# Antibody Fv design against a Myxococcota HTH iclR-type domain-containing protein

Target, whose residues are written without a prefix: MTTHKRTTSEEAIALLGSVHELSRANLPIDLGVLAGRLGWGVGRVIRVLSHLEKKGLADRGRCRLSLAGLAVATMLEASRATAAA

Starting Fv, with heavy (H:) and light (L:) chains each numbered sequentially: VH: DVQLQESGPSLVKPSQTLSLTCSVTGDSISNQLWSWIRKFPGNRLEYMGYVIGEELTLYNPSLKSRISITRDTSKNQYYLDLNSVTTEDTATYYCANLVKQYWGQGTLVTVSA VL: DIVLTQSPATLSVTPGNSVSLSCRASQSVKSYLHWYQQKSHESPRLLIKAASTRVSGIPSRFSGSGSGTDFTLSINSVETEDFGMYFCQQRYDYLGTFGGGTKLEIK

Backbone model:
């Protein structure tokens, strides 16, 4: 089974997390920075960001998360820290 | 209090699809992260994957495209489908919420001819 | 892939003695390293989160330390109820992986 060319949930989650990490650290967020952090070409960043925007999770033009995207990213971080409550 | 309960077959034949249900009571499955984890006979644990938000999933690469995790908020249930099983998929399967540390009791699934 | 190597595989101990369990990561996981206990016929129970934070209700004889790649779970004065499997889990990546486990058994 191939996963080429389609945006996967794995890619979506990785981008959500990367945007959130940069935002929490008050670091610049743009296509080049995201590409560097993820090890992706800029075209892949654009495709995945567009996918998140279609789901209502991001604003592609501003390279940032919507309120819904922020909620998901916050849940992802809570899971990483295994918050018990 | 919150309770998670796995249900499904205890015996599955090779090449078939293993399908399990996690029924959640005491909390809504909406807007949370819900996981499947399995323990092999040698006591090794494997994080299989999760579903978060409306439709985002993350799967262990070792399961490739054999795995699907879905949910039905109207039934307050989420599901595991593992395609094309082999005897190496014999394990105890747990549903879990790792943020809140809720675990099901586990269900043993044996894959045998 | 981030691999967690737990050692020893089996640790035999007399109740009252103290033990340390090792978990080593193939690359830095910062402090996103958690410790679980699993007794026979039970679901895993979280003991330590984020390398060193004891979960509410876990006895103070359990402690965790480390960051990056090298982590330790310490059990001071092992009690008979402590025997069972111990797993480390990293969640630095967005899925996470478990170590192979250490079996703590009575000597």
């Amino acid at each position: 089974m191939t996963t080429h060319k389609r945006t996967t949930s794995e890619e979506a989650i990785a981008l959500l997390g990367s945007v959130h990490e940069l935002s929490r650290a008050n670091l610049p967020i743009d296509l080049g920075v995201l590409a560097g952090r993820l090890g992706w070409g800029v075209g892949r960043v654009i495709r995945v960001l567009s996918h998140l925007e279609k789901k209502g999770l991001a604003d592609r033009g501003r390279c940032r998360l919507s309120l819904a995207g922020l909620a998901v990213a916050t849940m992802l971080e809570a899971s990483r820290a295994t918050a018990a409550a | 209090d919150v309770q998670l309960q796995e249900s499904g077959p205890s015996l599955v034949k090779p090449s078939q699809t293993l399908s399990l249900t996690c029924s959640v009571t005491g909390d809504s499955i909406s807007n949370q992260l819900w996981s499947w984890i399995r323990k092999f006979p040698g006591n090794r644990l494997e994080y299989m994957g999760y579903v978060i938000g409306e439709e985002l999933t993350l799967y262990n690469p070792s399961l490739k495209s054999r795995i699907s995790i879905t949910r039905d908020t109207s039934k307050n249930q989420y599901y595991l489908d593992l395609n094309s099983v082999t005897t190496e998929d014999t394990a105890t399967y747990y549903c879990a919420n790792l943020v809140k540390q809720y675990w099901g009791q586990g269900t043993l699934v044996t894959v045998s001819a | 892939d981030i691999v967690l190597t737990q050692s020893p595989a089996t640790l035999s101990v007399t109740p009252g003695n103290s033990v340390s369990l090792s978990c080593r990561a193939s690359q830095s996981v910062k402090s996103y390293l958690h410790w679980y206990q699993q007794k026979s016929h039970e679901s895993p129970r979280l003991l330590i989160k984020a390398a060193s934070t004891r979960v509410s209700g876990i006895p103070s004889r359990f402690s965790g330390s480390g960051s990056g790649t090298d982590f330790t779970l310490s059990i001071n004065s092992v009690e008979t109820e402590d025997f069972g499997m111990y797993f480390c889990q990293q969640r630095y990546d967005y899925l996470g992986t478990f170590g192979g486990g250490t079996k703590l058994e009575i000597k």

All structures and changes in binding described here are computed predictions, not measurements.

## 1. Swaps in CDR-H2

With H:Y50N, H:I52F and H:L58F, computed binding goes down sharply. H:Y50 lies against the target's helical residues I13 and L76, which the shorter, polar asparagine no longer holds. H:F52 keeps V72 and M75 but loses L76, while H:F58 shifts from E10 to S9, I13 and L76. The new rings apparently fail to make up for the tyrosine, and the starting Fv remains the working design.

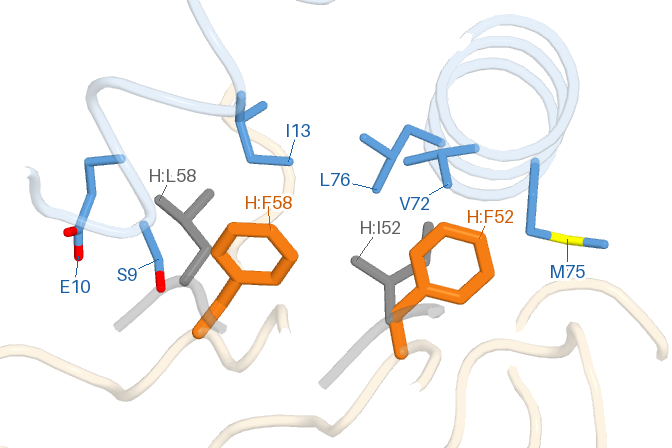
H:I52F and H:L58F near S9, E10, I13, V72, M75 and L76, with old side chains gray, new ones orange and target residues blue. Throughout, dashed lines are the polar contacts of just the one model drawn; the description keeps to bonds found in a majority of the models.

## 2. Swaps in CDR-H2 and CDR-L3

Computed binding goes far down for H:T57A, H:L58H and L:R91Y. The candidate has no reliable pose, so only the old contacts offer clues. H:T57 makes a backbone hydrogen bond to S9, H:L58 rests on E10, and L:R91 hydrogen-bonds to S79 while lying along R80. A rigid tyrosine may be unable to copy the arginine's reach.

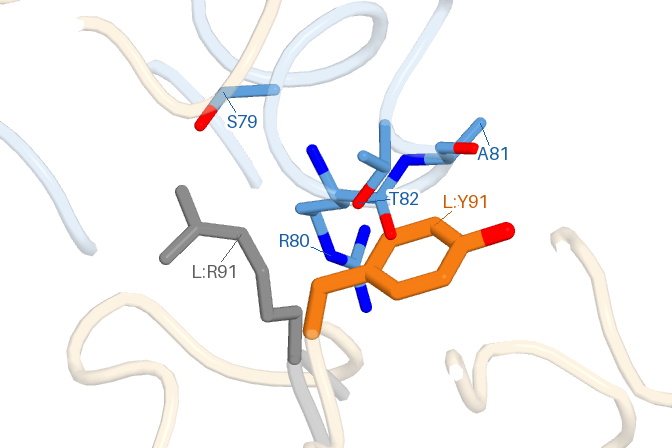
L:R91Y near S79, R80, A81 and T82, with the variant laid onto the earlier pose.

## 3. Swaps in CDR-H3 and CDR-L3

Combining H:V99Q, L:R91E and L:Y94W sends computed binding steeply down, and the placement of the Fv is uncertain. Glutamine brings a polar group to where H:V99 meets M75, A78 and S79. Glutamate reverses the charge beside R80, and tryptophan lacks the hydroxyl that suits L:Y94 to bonding with E21. Any of these could contribute.

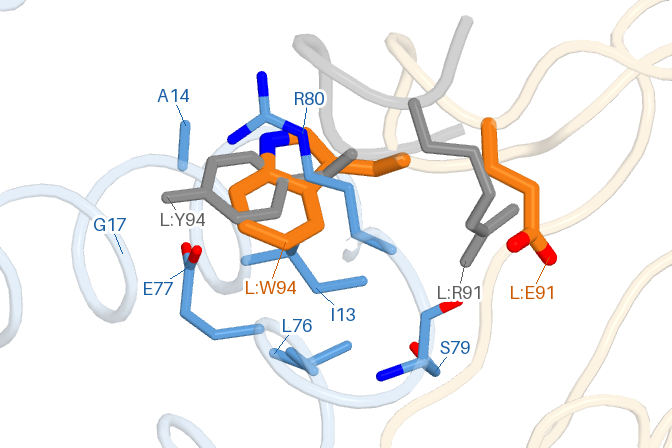
L:Y94W and L:R91E with I13, G17, L76, E77, S79 and R80.

## 4. Swaps in CDR-H1, CDR-H3 and CDR-L1

H:N31V, H:L98W and L:H34Y bring computed binding down. L:H34 hydrogen-bonds to T82 and the R80 backbone and sits against A81, whereas the larger tyrosine keeps only the R80 bond. H:V31 finds A71, but H:W98 merely grazes S79. The looser hold on the end of the target's last helix probably outweighs the gains, which include a salt bridge from H:K64 to E10.

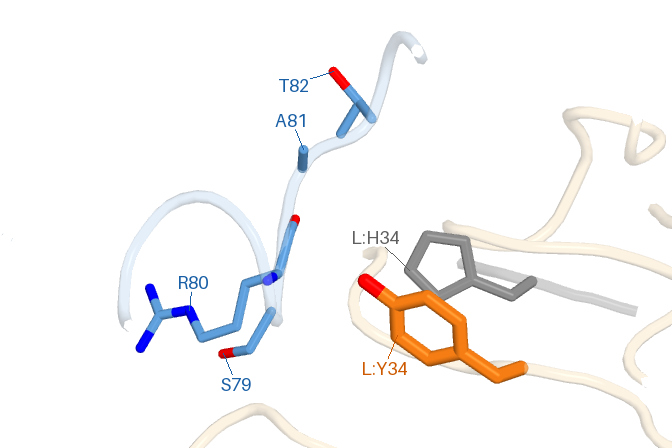
L:H34Y beside S79, R80, A81 and T82.

## 5. Swaps across the heavy-chain loops

For H:Q32N, H:E54A and H:V99I, computed binding goes up. H:N32 settles against M75, which the glutamine only brushed. H:E54 has no lasting contact, but alanine makes a backbone hydrogen bond to K55 and touches L57, suggesting that a small side chain lets the loop approach. H:I99 keeps the valine's partners. The credit cannot be divided, and all three swaps enter the working design.

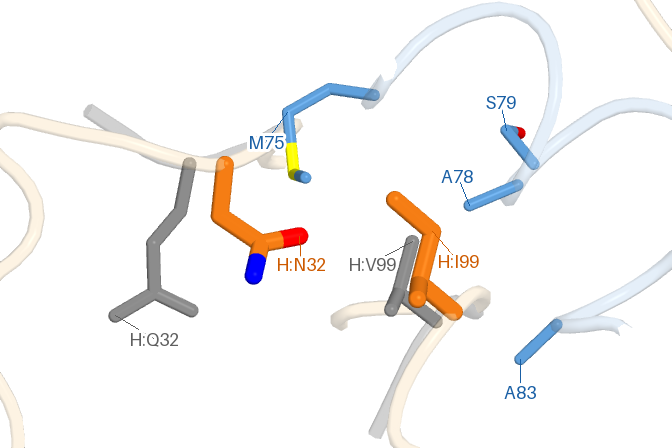
H:V99I and H:Q32N near M75, A78, S79 and A83.

## 6. Swaps in CDR-H2 and CDR-L3

H:G53E with L:Y94H leaves computed binding about level. Like the glycine, H:E53 hardly reaches V72. L:H94 still lies against I13 and R80, though it gives up L76 and the tyrosine's hydrogen bond to R80. A smaller ring seems tolerable here, but neither swap is kept.

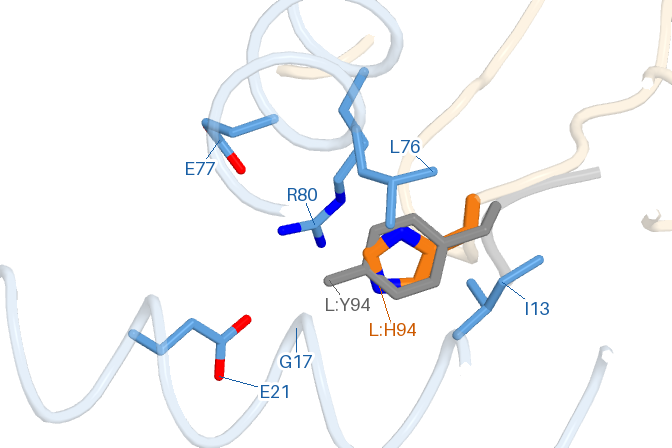
L:Y94H among I13, G17, E21, L76, E77 and R80.

## 7. Swaps in CDR-H2

Computed binding goes down with H:Y50H, H:A54M and H:L58M. Both methionines retain their predecessors' contacts, while H:H50 loses I13 and L76, and neighbouring H:L56 also leaves I13. This echoes the asparagine in candidate 1 and suggests that the hydrophobic patch needs the tyrosine's longer reach.

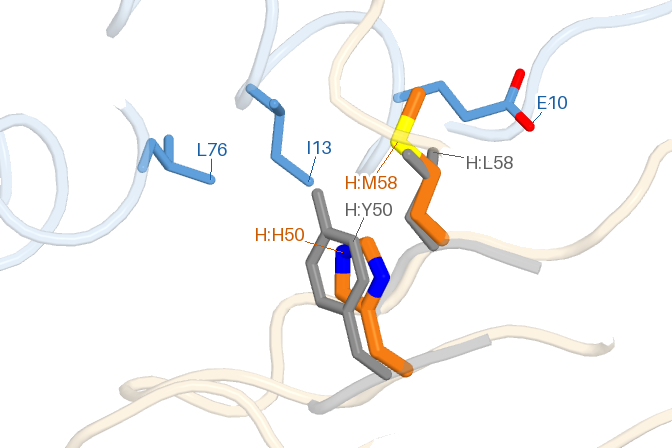
H:L58M and H:Y50H near E10, I13 and L76.

## 8. Swaps in CDR-H2

The pair H:G53P and H:E55D moves computed binding up. Proline presses against V72, which glycine scarcely meets, and its ring may also stiffen the loop. H:D55 only skims S9, where the glutamate by now has no steady partner. Nearby, H:I52 trades V72 for I13, H:A54 gains packing against K55, and H:L33 gains M75. Both swaps join the working design.

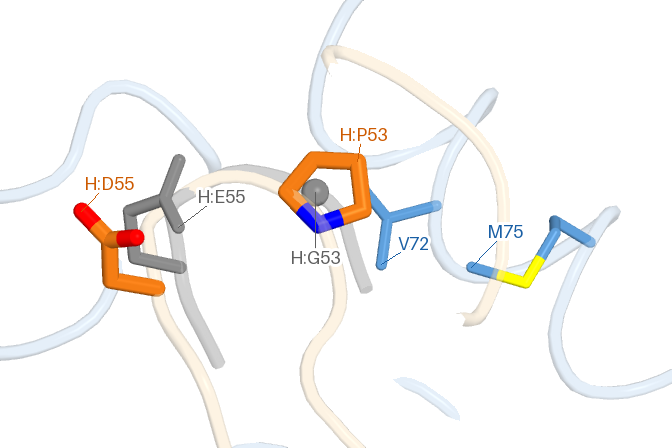
H:G53P and H:E55D with V72 and M75.

## 9. Swaps in CDR-H2, CDR-L1 and CDR-L3

After H:L58H, L:H34R and L:Y94W, computed binding goes down. H:H58 stays on E10, and L:W94 adds I13 and G17 to the tyrosine's contacts. L:R34, however, exchanges the histidine's hold on R80, A81 and T82 for a bond to the S79 backbone. The long arginine may fit this spot poorly, and the broader tryptophan contact does not rescue the candidate.

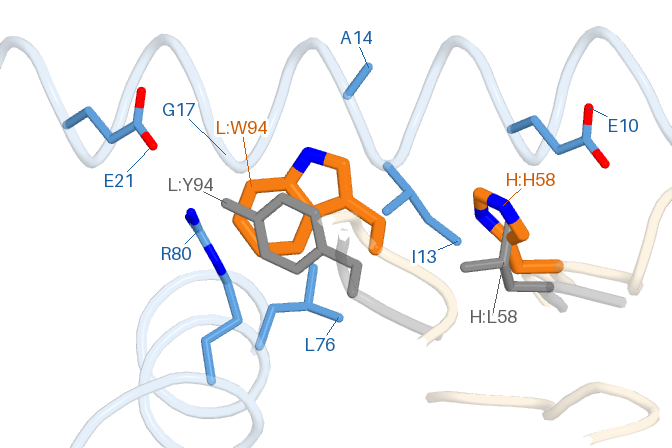
L:Y94W and H:L58H with E10, I13, G17, E21, L76 and R80.

## 10. Swaps in CDR-H2, CDR-L1 and CDR-L3

This candidate carries H:L58N, L:Y32N and L:Y94L, and its computed binding goes down. L:Y32 hydrogen-bonds to E77 and lies against R80, but asparagine manages only glancing contact, and L:H34 also loses its bond to R80. H:N58 loosens from E10, while L:L94 keeps L76 and R80 and adds I13. The weakened CDR-L1 contacts are a plausible cause.

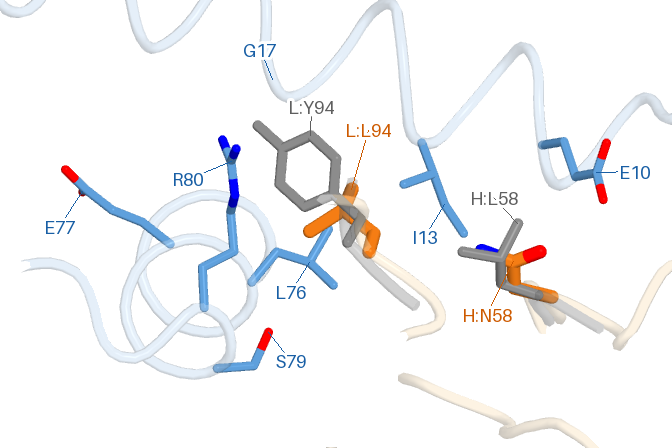
L:Y94L and H:L58N near E10, I13, L76, E77 and R80.

## 11. Swaps in CDR-H2

H:D55E and H:T57G take computed binding down. The restored glutamate finds no stable partner, and glycine preserves the backbone hydrogen bond to S9. Farther off, L:Y94 leaves R80 and H:Q101 gains T82. These contacts do not clearly explain the result, although glycine may make the loop too flexible.

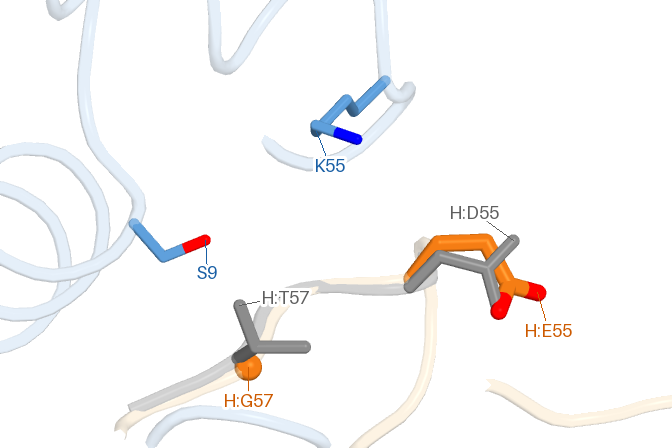
H:T57G and H:D55E with S9 and K55.

## 12. Swaps in CDR-H1 and CDR-H2

Computed binding is essentially unchanged by H:S30K, H:N32Q and H:L58S. H:K30 stays clear of the target, and H:Q32 brushes M75 much as asparagine now does. Serine gives up the leucine's packing on E10, while H:Y59 gains a backbone hydrogen bond to that residue. The leucine thus appears dispensable, though the working design stays as it is.

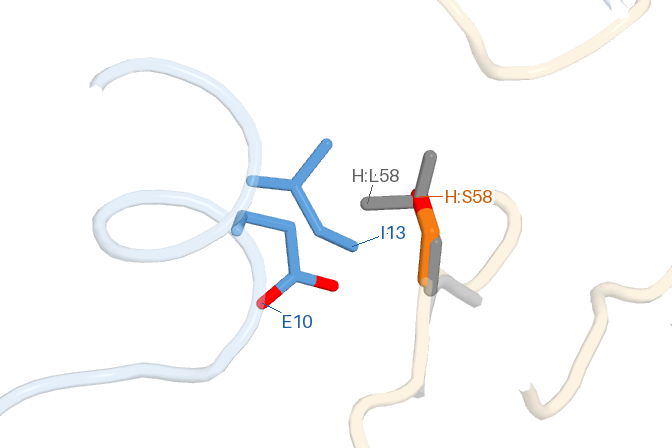
H:L58S near E10 and I13.

## 13. Swaps in CDR-H2 and CDR-L3

A large step down in computed binding follows H:L56D, L:R91A and L:Y94A. No dependable pose emerges. In the working design, H:L56 nestles among S9, A12 and K55, where burying a charge would probably be costly. The alanines remove side chains that cover L76, S79 and R80, so both chains likely lose support together.

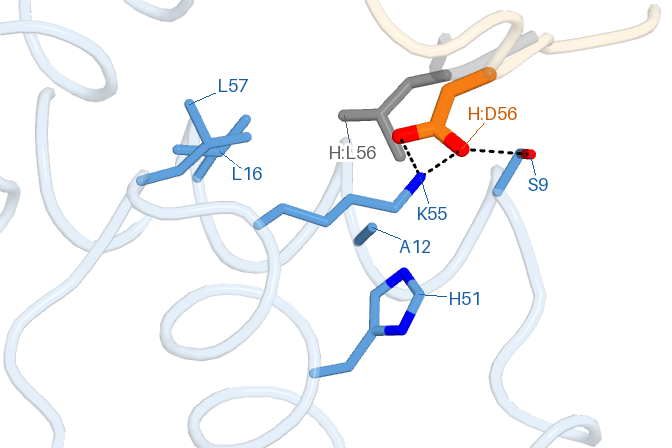
H:L56D among S9, A12, L16, H51, K55 and L57.

## 14. Swaps in CDR-H1, CDR-H2 and the light framework

With H:L33M, H:L58G and L:K49R, computed binding goes up. The flexible methionine keeps M75 and extends to S79. L:K49 only brushes the target's tail, whereas arginine hydrogen-bonds to the A81 backbone and rests on T82. H:G58 lets go of E10, consistent with that contact being dispensable in candidate 12. The new contacts may account for the gain, and the working design takes all three swaps.

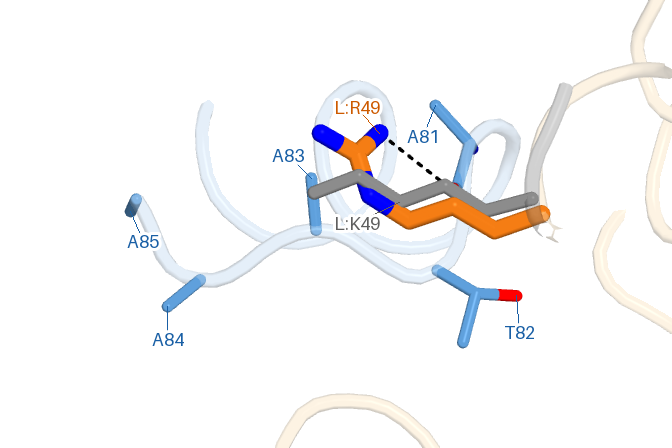
L:K49R beside the target's tail, A81 to A85.

## 15. Swaps across the heavy-chain loops

H:N32D, H:L56P and H:L98V drive computed binding far down. The complex has no trustworthy pose. H:N32 and H:L98 have only marginal contacts, but H:L56 sits against S9, I13 and K55. Proline shortens that side chain and constrains the backbone next to the bond between H:T57 and S9, making it the likeliest suspect.

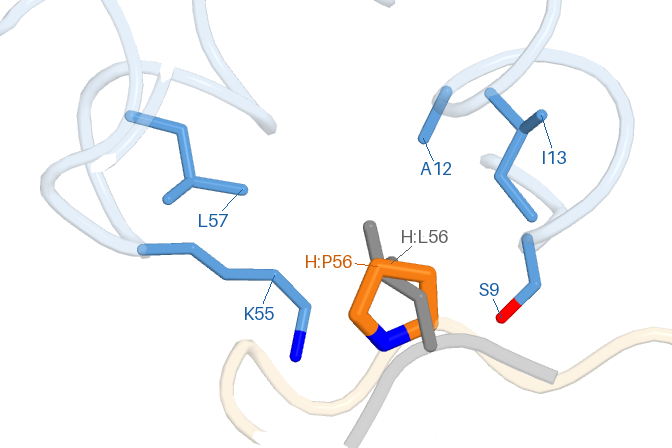
H:L56P near S9, A12, I13, K55 and L57, with the variant laid onto the earlier pose.

## 16. Swaps in CDR-H2 and CDR-L1

Computed binding goes down for H:Y59A, L:Y32E and L:H34R. H:A59 barely reaches E10. L:E32 forms new hydrogen bonds to A81 and T82 but loses the one to E77, a like-charged residue. L:R34 again bonds to the S79 backbone in place of R80 and T82, and both L:Y92 and L:Y94 stop packing against R80. The new polar contacts seem a poor exchange.

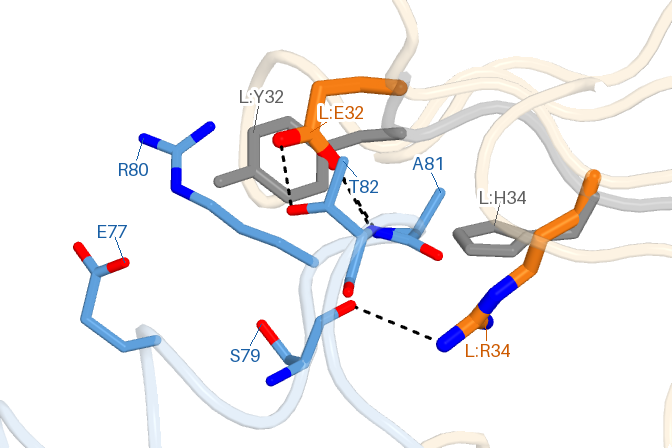
L:Y32E and L:H34R with E77, S79, R80, A81 and T82.

## 17. Swaps in CDR-H2 and CDR-L1

Under H:P53K and L:Y32I, computed binding goes down. Lysine keeps V72 but loses the proline's contact with M75. Isoleucine still meets R80, yet leaves A81 and cannot hydrogen-bond to E77. Every replacement for L:Y32 loses that bond, which suggests the tyrosine's hydroxyl and reach both matter.

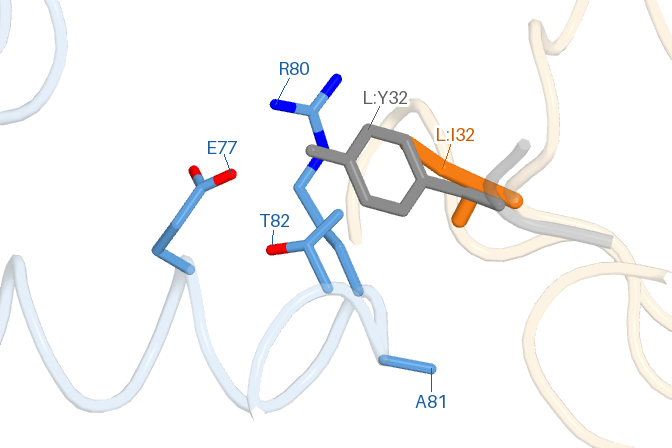
L:Y32I near E77, R80, A81 and T82.

## What this target wants from a binder

Candidate 14 is the best design overall, with computed binding far above the start and a confidently predicted interface. It carries H:Q32N, H:L33M, H:G53P, H:E54A, H:E55D, H:L58G, H:V99I and L:K49R.

Final sequence: VH: DVQLQESGPSLVKPSQTLSLTCSVTGDSISNNMWSWIRKFPGNRLEYMGYVIPADLTGYNPSLKSRISITRDTSKNQYYLDLNSVTTEDTATYYCANLIKQYWGQGTLVTVSA VL: DIVLTQSPATLSVTPGNSVSLSCRASQSVKSYLHWYQQKSHESPRLLIRAASTRVSGIPSRFSGSGSGTDFTLSINSVETEDFGMYFCQQRYDYLGTFGGGTKLEIK

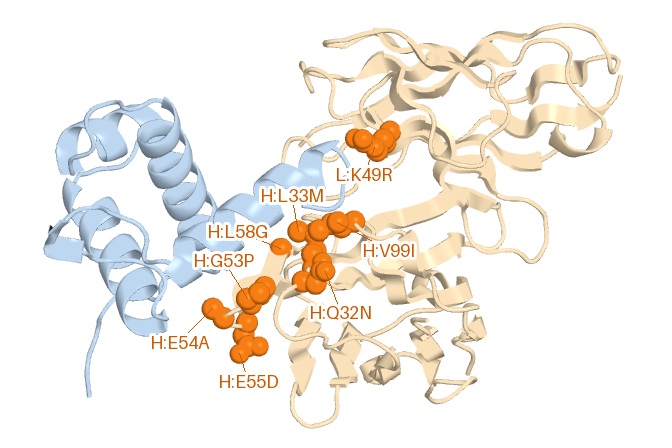
The whole final complex, with the target pale blue, the binder pale orange and side chains that differ from the start as orange spheres.

Because swaps come in groups, preferences at single positions are inferences. The predictions favor hydrophobic cover over the target's I13, V72, M75 and L76, supplied by H:M33, H:Y50, H:I52, H:P53 and H:L56, with H:I99 against S79 and A84. They also favor backbone hydrogen bonds from small H:A54 to K55 and from H:T57 to S9. Position H:58 can do without a side chain.

From E77 to T82, the predictions favor side chains that both pack and hydrogen-bond: L:Y32 to E77, L:H34 to R80 and T82, L:R49 to A81, and L:R91 to S79. L:Y92 and L:Y94 flank R80, and histidine appears tolerated at L:94.

The predictions weigh against smaller polar residues at H:50, aspartate or proline at H:56, bulkier residues at L:34, and giving up L:Y32 or L:R91.